# Mutating a minibinder against a Podoplea fatty-acid binding protein

The target is a cytosolic fatty-acid binding proteins domain-containing protein from Podoplea, possibly a single domain of it.

Target sequence: MIAMLSSKMIVKAQCKDNLESSGRHETRRMAEFHGSWKYVSADNFDNYLKEIGVNVVLRKLAVLASPTVIFGIENESENQANPTWFMRTETAVKNAIARFKLNETFKETTIDDRKVDSEFSIEKEALIQRQKDAKGQVSVIKRELAENGTIMHVTITVNRVVSTALFKKIYK

Starting binder: MRKITKKEFKEIVEEVIEAVKEKAEKNGIDASEQIKRLEQMRKKIDKVEEGADVSEEQKEELLKVLLSVAKFIDR

Backbone model:
């Protein structure tokens, strides 16, 4: 799968310098998402799950879940240019983990057992995750920080359906 | 688990019962045991005072039953 990276910017010498500068910016920005994030609220999440084909029973499970999302670096001693990150999702009934490098597509099994091609990127200040299922349907998950890094706003878009969620940083 | 009210609990259980019945009829499968578990849960929640939040124990039981029913539906 070809990555959604804006690699279409093609100027030989400028491209190399831009990639190195962009990599440090992306790594620094991704590091701001590091930590534990506790679910607070959501809007329209059931309709999002309907749109991606999640059955009603699993949708009720998902709506009742109060997940904790944890971002971290998998190996702090790894090459600093594009380290491996993790995103762990914890609920009372099930946990899931995704390991990824920015701007590289990987296979993800979601907490609701969907198999998707997934890719994380930093676009401006937001952490963007694109998940593509076997039918070619793409969910775009945009994560933005607010309130001096203590609030994370999540916006999920698929087709014409938009769902939002709010998470608060917890310290432990 | 977030707080849920008796009303929300009942609405979830009712919606799941209807979905299970519809799937069972469409696919010709016997879901009577799954429906019985859900109806027993509904009866238990009827004893909770109106407007009260459902206990953590009852919420945990709901999650376990929903997970079991989800696995059955996907068979």
């Amino acid at each position: 799968m070809i990555a959604m990276l804006s690699s279409k910017m093609i100027v030989k010498a400028q491209c190399k310098d831009n990639l190195e500068s962009s990599g440090r910016h992306e790594t620094r920005r991704m590091a701001e998402f590091h930590g534990s994030w506790k679910y607070v609220s959501a809007d329209n999440f059931d309709n999002y799950l309907k749109e991606i084909g999640v059955n009603v029973v699993l949708r009720k499970l998902a709506v009742l879940a109060s997940p904790t999302v944890i971002f971290g670096i998998e190996n702090e001693s790894e090459n600093q240019a594009n380290p491996t990150w993790f995103m762990r999702t914890e609920t009372a009934v099930k946990n899931a983990i995704a390991r990824f490098k920015l701007n590289e597509t990987f296979k993800e099994t979601t907490i609701d057992d969907r198999k998707v091609d997934s890719e994380f990127s930093i676009e401006k200040e937001a952490l963007i995750q694109r998940q593509k299922d076997a039918k070619g349907q793409v969910s775009v998950i945009k994560r933005e920080l607010a309130e001096n890094g203590t609030i994370m706003h999540v916006t999920i878009t698929v087709n014409r359906v938009v769902s939002t969620a709010l998470f608060k940083k917890i310290y432990k | 688990m977030r707080k849920i009210t008796k009303k929300e609990f009942k609405e979830i259980v009712e919606e799941v019962i209807e979905a299970v019945k519809e799937k069972a009829e469409k696919n010709g499968i016997d879901a009577s045991e799954q429906i019985k578990r859900l109806e027993q849960m509904r009866k238990k929640i009827d004893k909770v005072e109106e407007g009260a939040d459902v206990s953590e124990e009852q919420k945990e039981e709901l999650l376990k039953v929903l997970l079991s029913v989800a696995k059955f539906i996907d068979r």

All structures and binding outcomes described here are computed predictions, and none has been measured.

## Helix 3 and the N-terminal contacts

Round 1 makes L66I in the starting binder, the first parent, and comes out behind in the prediction. Leu66, on binder helix 3, rests against target Val57 and Leu61. Isoleucine keeps both partners and binder Val16 gains target Lys60, but binder Val69 loses target Val57. Branching next to the backbone may make isoleucine a poorer fit, although it is just as hydrophobic.

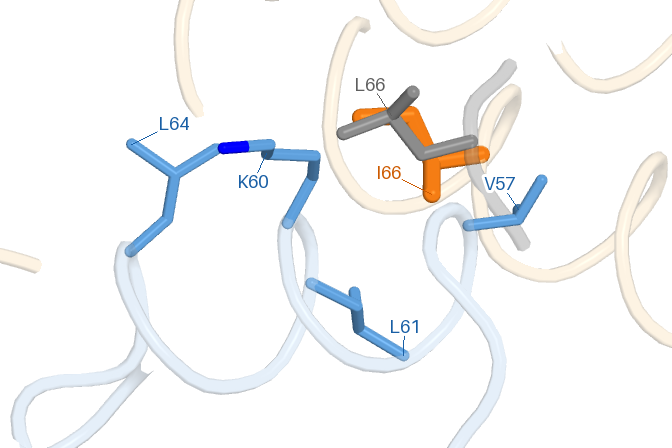
L66I, with the old side chain in gray, the new one in orange, and target Val57, Lys60, Leu61 and Leu64 in blue. The close-ups each come from a single predicted structure, whose polar contacts are dashed; some don't hold up in repeat predictions, and the text doesn't count them.

Round 2, R2H/E15N/L66S, also falls behind the parent. Binder Arg2 gives up hydrogen bonds to target Val63 and Ser66, and replacing binder Glu15 removes a salt bridge to target Lys60. The binder's new Ser66 only grazes the patch that leucine covered, and the pose shifts. Any of these losses could contribute.

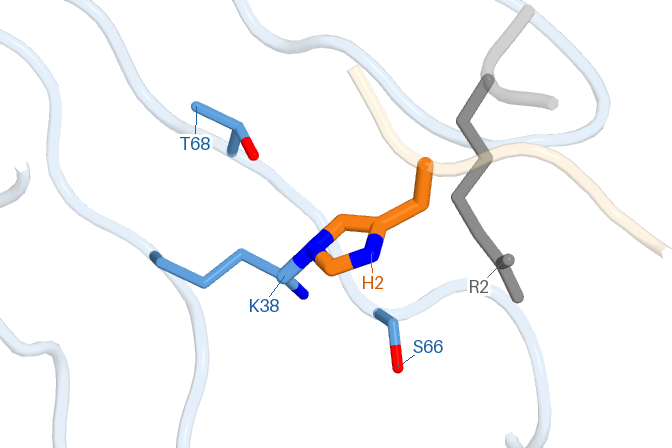
R2H near target Lys38, Ser66 and Thr68, with the old binder laid onto the new pose.

## Helix 2

Round 3 tries I35L and finishes about level with the parent, which is kept. Neither side chain at this helix 2 position makes lasting contact with the target, which probably explains the indifference.

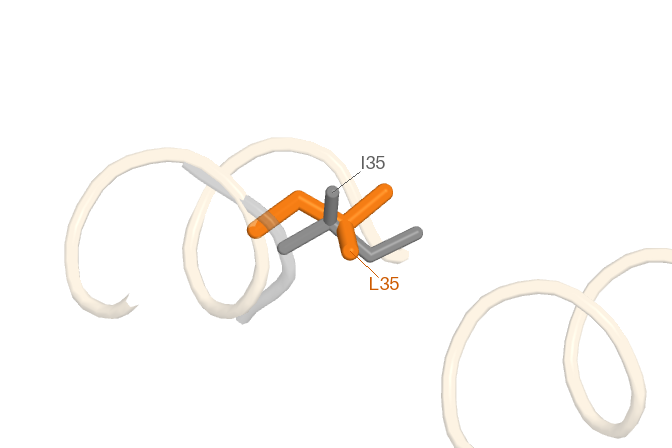
I35L, with no target residue near enough to be drawn.

## The face over target Val57 and Leu61

With V16D/L63I/A70I, round 4 comes out far behind in the prediction. The variant has no reliable placement on the target, so only the old contacts offer clues. Binder Val16 meets target Val57, Ala70 meets target Val57 and Leu58, and Leu63 meets target Leu61, Leu64 and Val93. Burying aspartate's charge is likely costly, and either isoleucine could also disturb the fit.

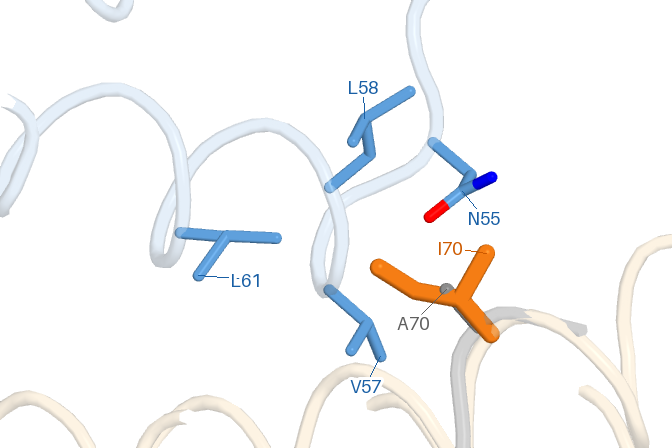
A70I beside target Asn55, Val57, Leu58 and Leu61.

Round 5 introduces L66E/A70D/D74H and lands far behind, again without a dependable pose. Binder Leu66 and Ala70 both face hydrophobic target side chains, where carboxylates would probably shed water with little compensation. The aspartate that hydrogen-bonds to target Asn55 is replaced too, so the causes cannot be separated.

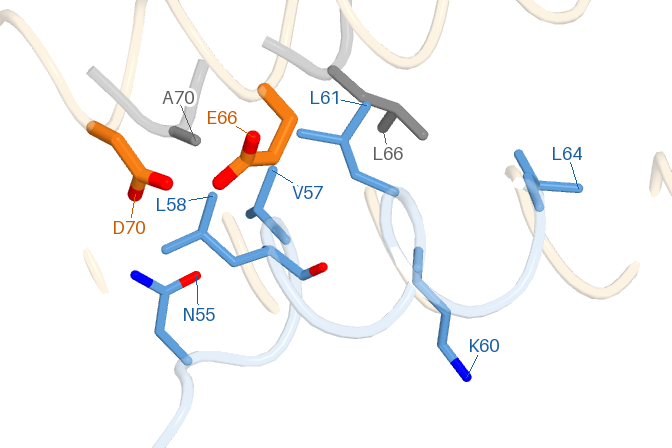
L66E/A70D laid onto the parent's pose, with target Asn55, Val57, Leu58, Lys60, Leu61 and Leu64.

In round 6, L66D/L67M/V69S trails the parent by a wide margin. Binder Leu66, Leu67 and Val69 together cover target Val57 and Leu61, and after their replacement no convincing complex emerges. A charge and a hydroxyl plausibly spoil this nonpolar surface, while methionine's own effect is unknown. The starting binder remains the parent.

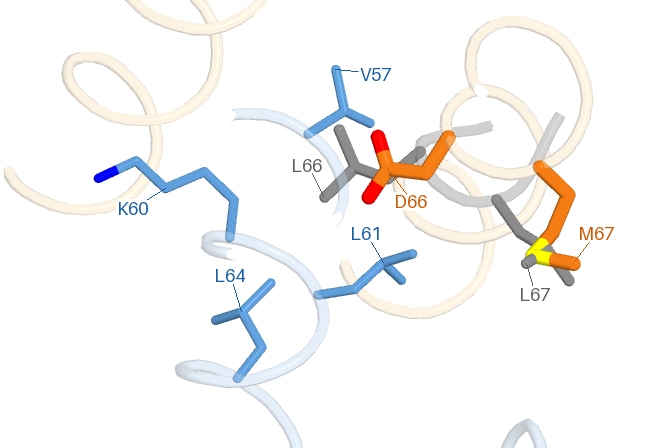
L66D/L67M laid onto the parent's pose, with target Val57, Lys60, Leu61 and Leu64.

## Between target Ala65 and Val93

Round 7 makes L63M, which comes out far ahead in the prediction and becomes the parent. Methionine retains leucine's contacts with target Leu61, Leu64 and Val93 and also reaches Ala65. Nearby, binder Glu60 and Lys64 now meet target Ala92 and Val93 respectively, and on helix 1 Val16 gains target Lys60. The longer, flexible side chain seems to fit further between the target's helix and loop, letting helix 3 settle against that loop.

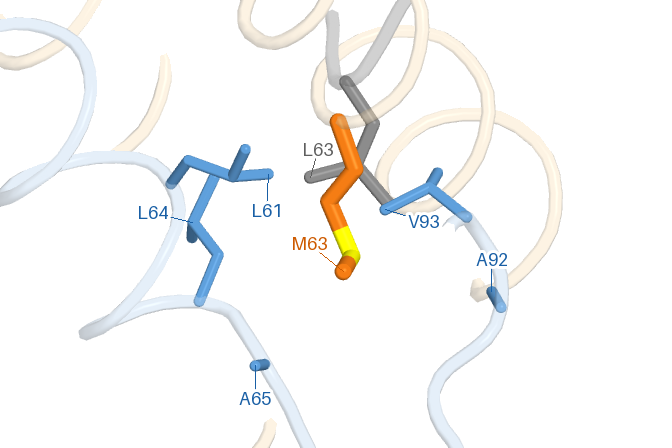
L63M among target Leu61, Leu64, Ala65, Ala92 and Val93.

Round 8, R2I/I12R/M63V, drops far behind this parent and cannot be placed with confidence. Binder Arg2 only brushes the target in the parent, whereas Ile12 lies against target Lys60 and Leu64. An arginine there could repel the lysine, and valine at binder position 63 probably lacks methionine's reach. Neither effect is isolated.

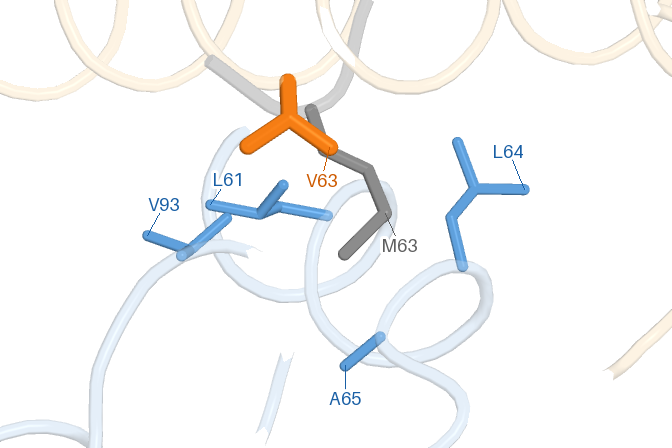
M63V with target Leu61, Leu64, Ala65 and Val93.

## The target loops at Asn55 and Ala92

For D74S in round 9, the prediction is essentially unchanged, and the parent keeps Asp74. Its hydrogen bond to target Asn55 gives way to a glancing contact from serine. That bond appears to add little, perhaps because water competes for polar groups at the edge of an interface.

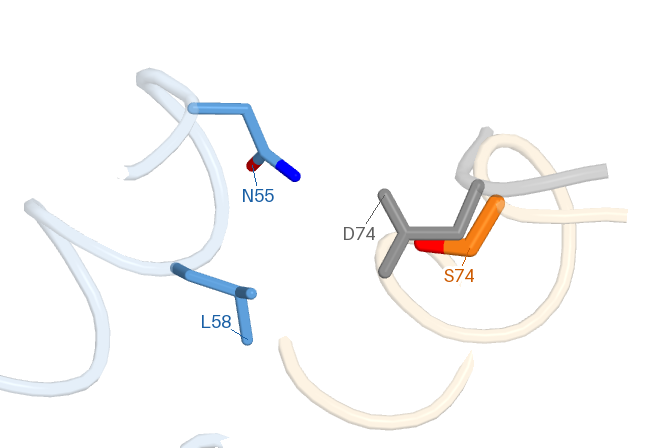
D74S next to target Asn55 and Leu58.

Round 10 tests E60I, which comes out ahead and is carried forward. Both side chains touch target Ala92, so the contacts alone do not explain the gain. A nonpolar residue may simply suit alanine's methyl group better than a charged one does.

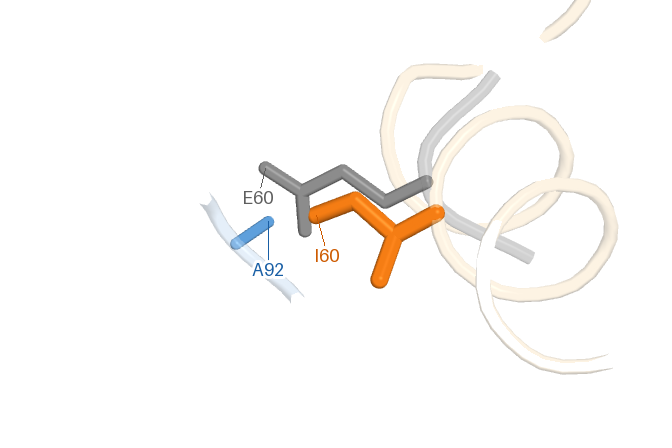
E60I beside target Ala92.

## Along helix 3

Round 11 combines M63N/L66M/D74S and ends up far behind in the prediction. Binder Asn63 keeps target Leu61 and Val93 but loses Leu64 and Ala65, while Met66 loses target Val57. Binder Lys59 and Ile60 also part from target Leu64 and Ala92 respectively. Ser74 again lacks the hydrogen bond to target Asn55, but that mutation was neutral alone, so suspicion falls on the other two.

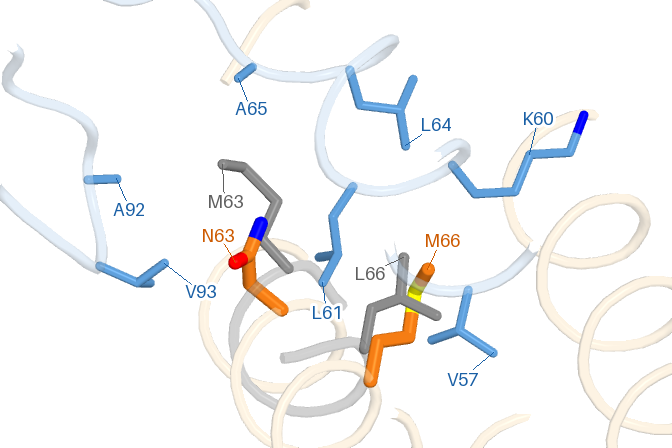
M63N/L66M with target Val57, Lys60, Leu61, Leu64, Ala65, Ala92 and Val93.

In round 12, I4L/A70G/I73V moves ahead, and all three mutations enter the parent. Binder Leu4 touches target Leu64 as isoleucine did. Gly70 trades alanine's contacts with target Val57 and Leu58 for a backbone hydrogen bond to target Asn55, and binder residue 73 switches from target Val57 to Asn55. Removing the methyl group may let the backbone approach more closely, though no mutation can take sole credit. The gain comes even though binder Glu15 loses target Val56 and binder Lys71 nears the like charge of target Lys94.

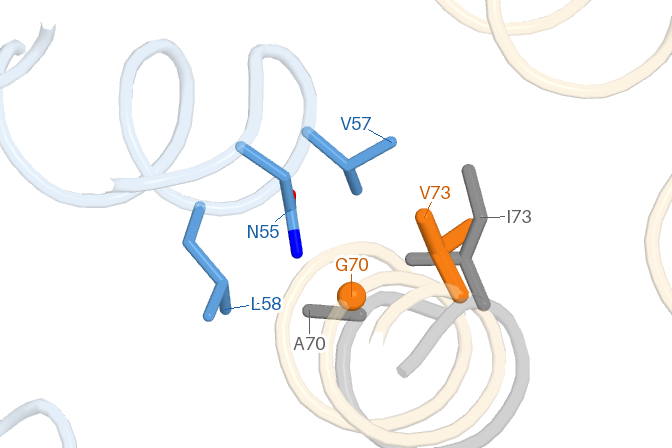
A70G/I73V near target Asn55, Val57 and Leu58.

Round 13 applies the reversal V73I and roughly ties with the parent, so Val73 stays. Isoleucine touches target Val57 as well as Asn55, while binder Lys59 loses target Leu64. Either residue seems acceptable, suggesting that the previous gain owes more to I4L, A70G or both.

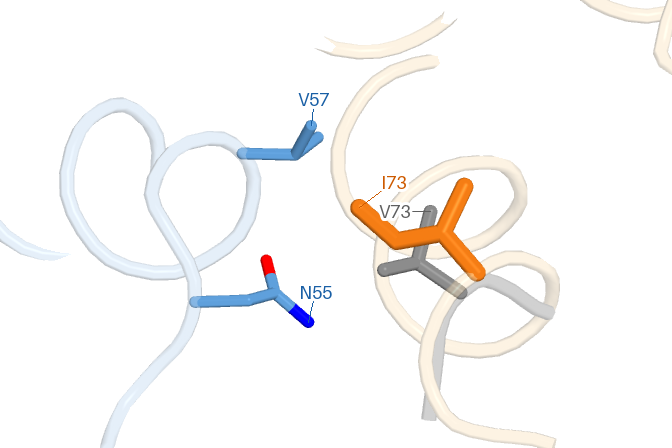
V73I with target Asn55 and Val57.

L66V puts round 14 far behind in the prediction. In this parent Leu66 spans target Val57, Lys60 and Leu61, and the shorter valine no longer reaches Lys60. Binder Lys59 also loses target Leu64, and Val73 loses target Asn55. Together with L66I, this suggests that the site depends on leucine's shape as well as its hydrophobicity.

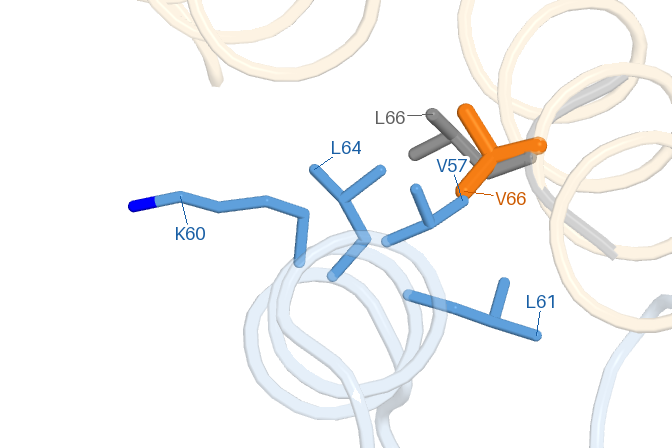
L66V facing target Val57, Lys60, Leu61 and Leu64.

Round 15 makes M63I and likewise comes out far behind. Isoleucine holds target Leu61, Leu64 and Val93 but misses Ala65, and binder Lys59 and Ile60 lose target Leu64 and Ala92 respectively. A new salt bridge from binder Lys71 to target Asp113 does not compensate. As with the original leucine, a branched side chain appears unable to match methionine's reach.

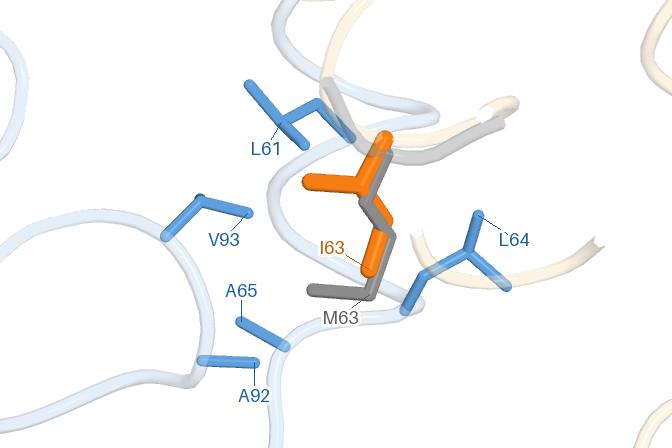
M63I among target Leu61, Leu64, Ala65, Ala92 and Val93.

## The whole interface

The best design is the parent from round 12, carrying I4L/E60I/L63M/A70G/I73V. It comes out far ahead of the starting binder in the prediction, with a confidently modelled interface.

Final binder: MRKLTKKEFKEIVEEVIEAVKEKAEKNGIDASEQIKRLEQMRKKIDKVEEGADVSEEQKIELMKVLLSVGKFVDR

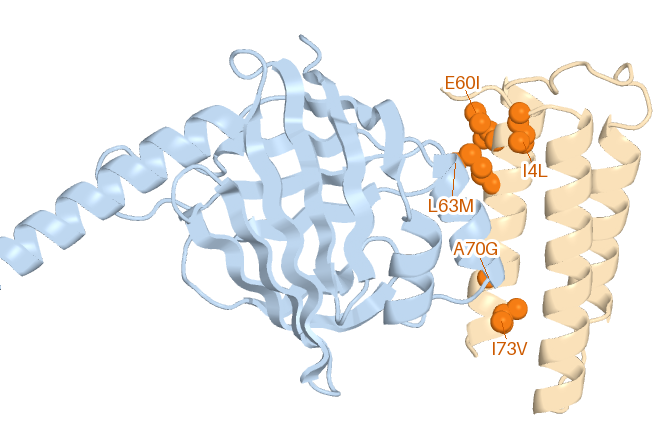
The final complex, with the target in pale blue, the binder in pale orange and the side chains that differ from the start as orange spheres.

The predictions favor a nonpolar binder face over target Val57, Leu61 and Leu64, extending to the loop at Ala92 and Val93. The clearest preferences are on binder helix 3. Position 63 does best with long, unbranched methionine, which reaches target Ala65, and position 66 with leucine. At position 60, isoleucine is favored over glutamate.

Binder Ile12, Val16, Leu67 and Val69 complete the hydrophobic face, and Glu15 pairs with target Lys60, although these were only mutated in combinations. Binder Leu4 and Gly70 are likewise favored only as part of a group, with glycine offering its backbone to target Asn55. Binder position 73 accepts valine or isoleucine, and position 74 aspartate or serine.

The predictions argue against isoleucine or valine at binder positions 63 and 66, and against combinations that put charged or small polar residues into the hydrophobic face. At the center of this interface, they favor side chains that match the target in shape as well as in hydrophobicity.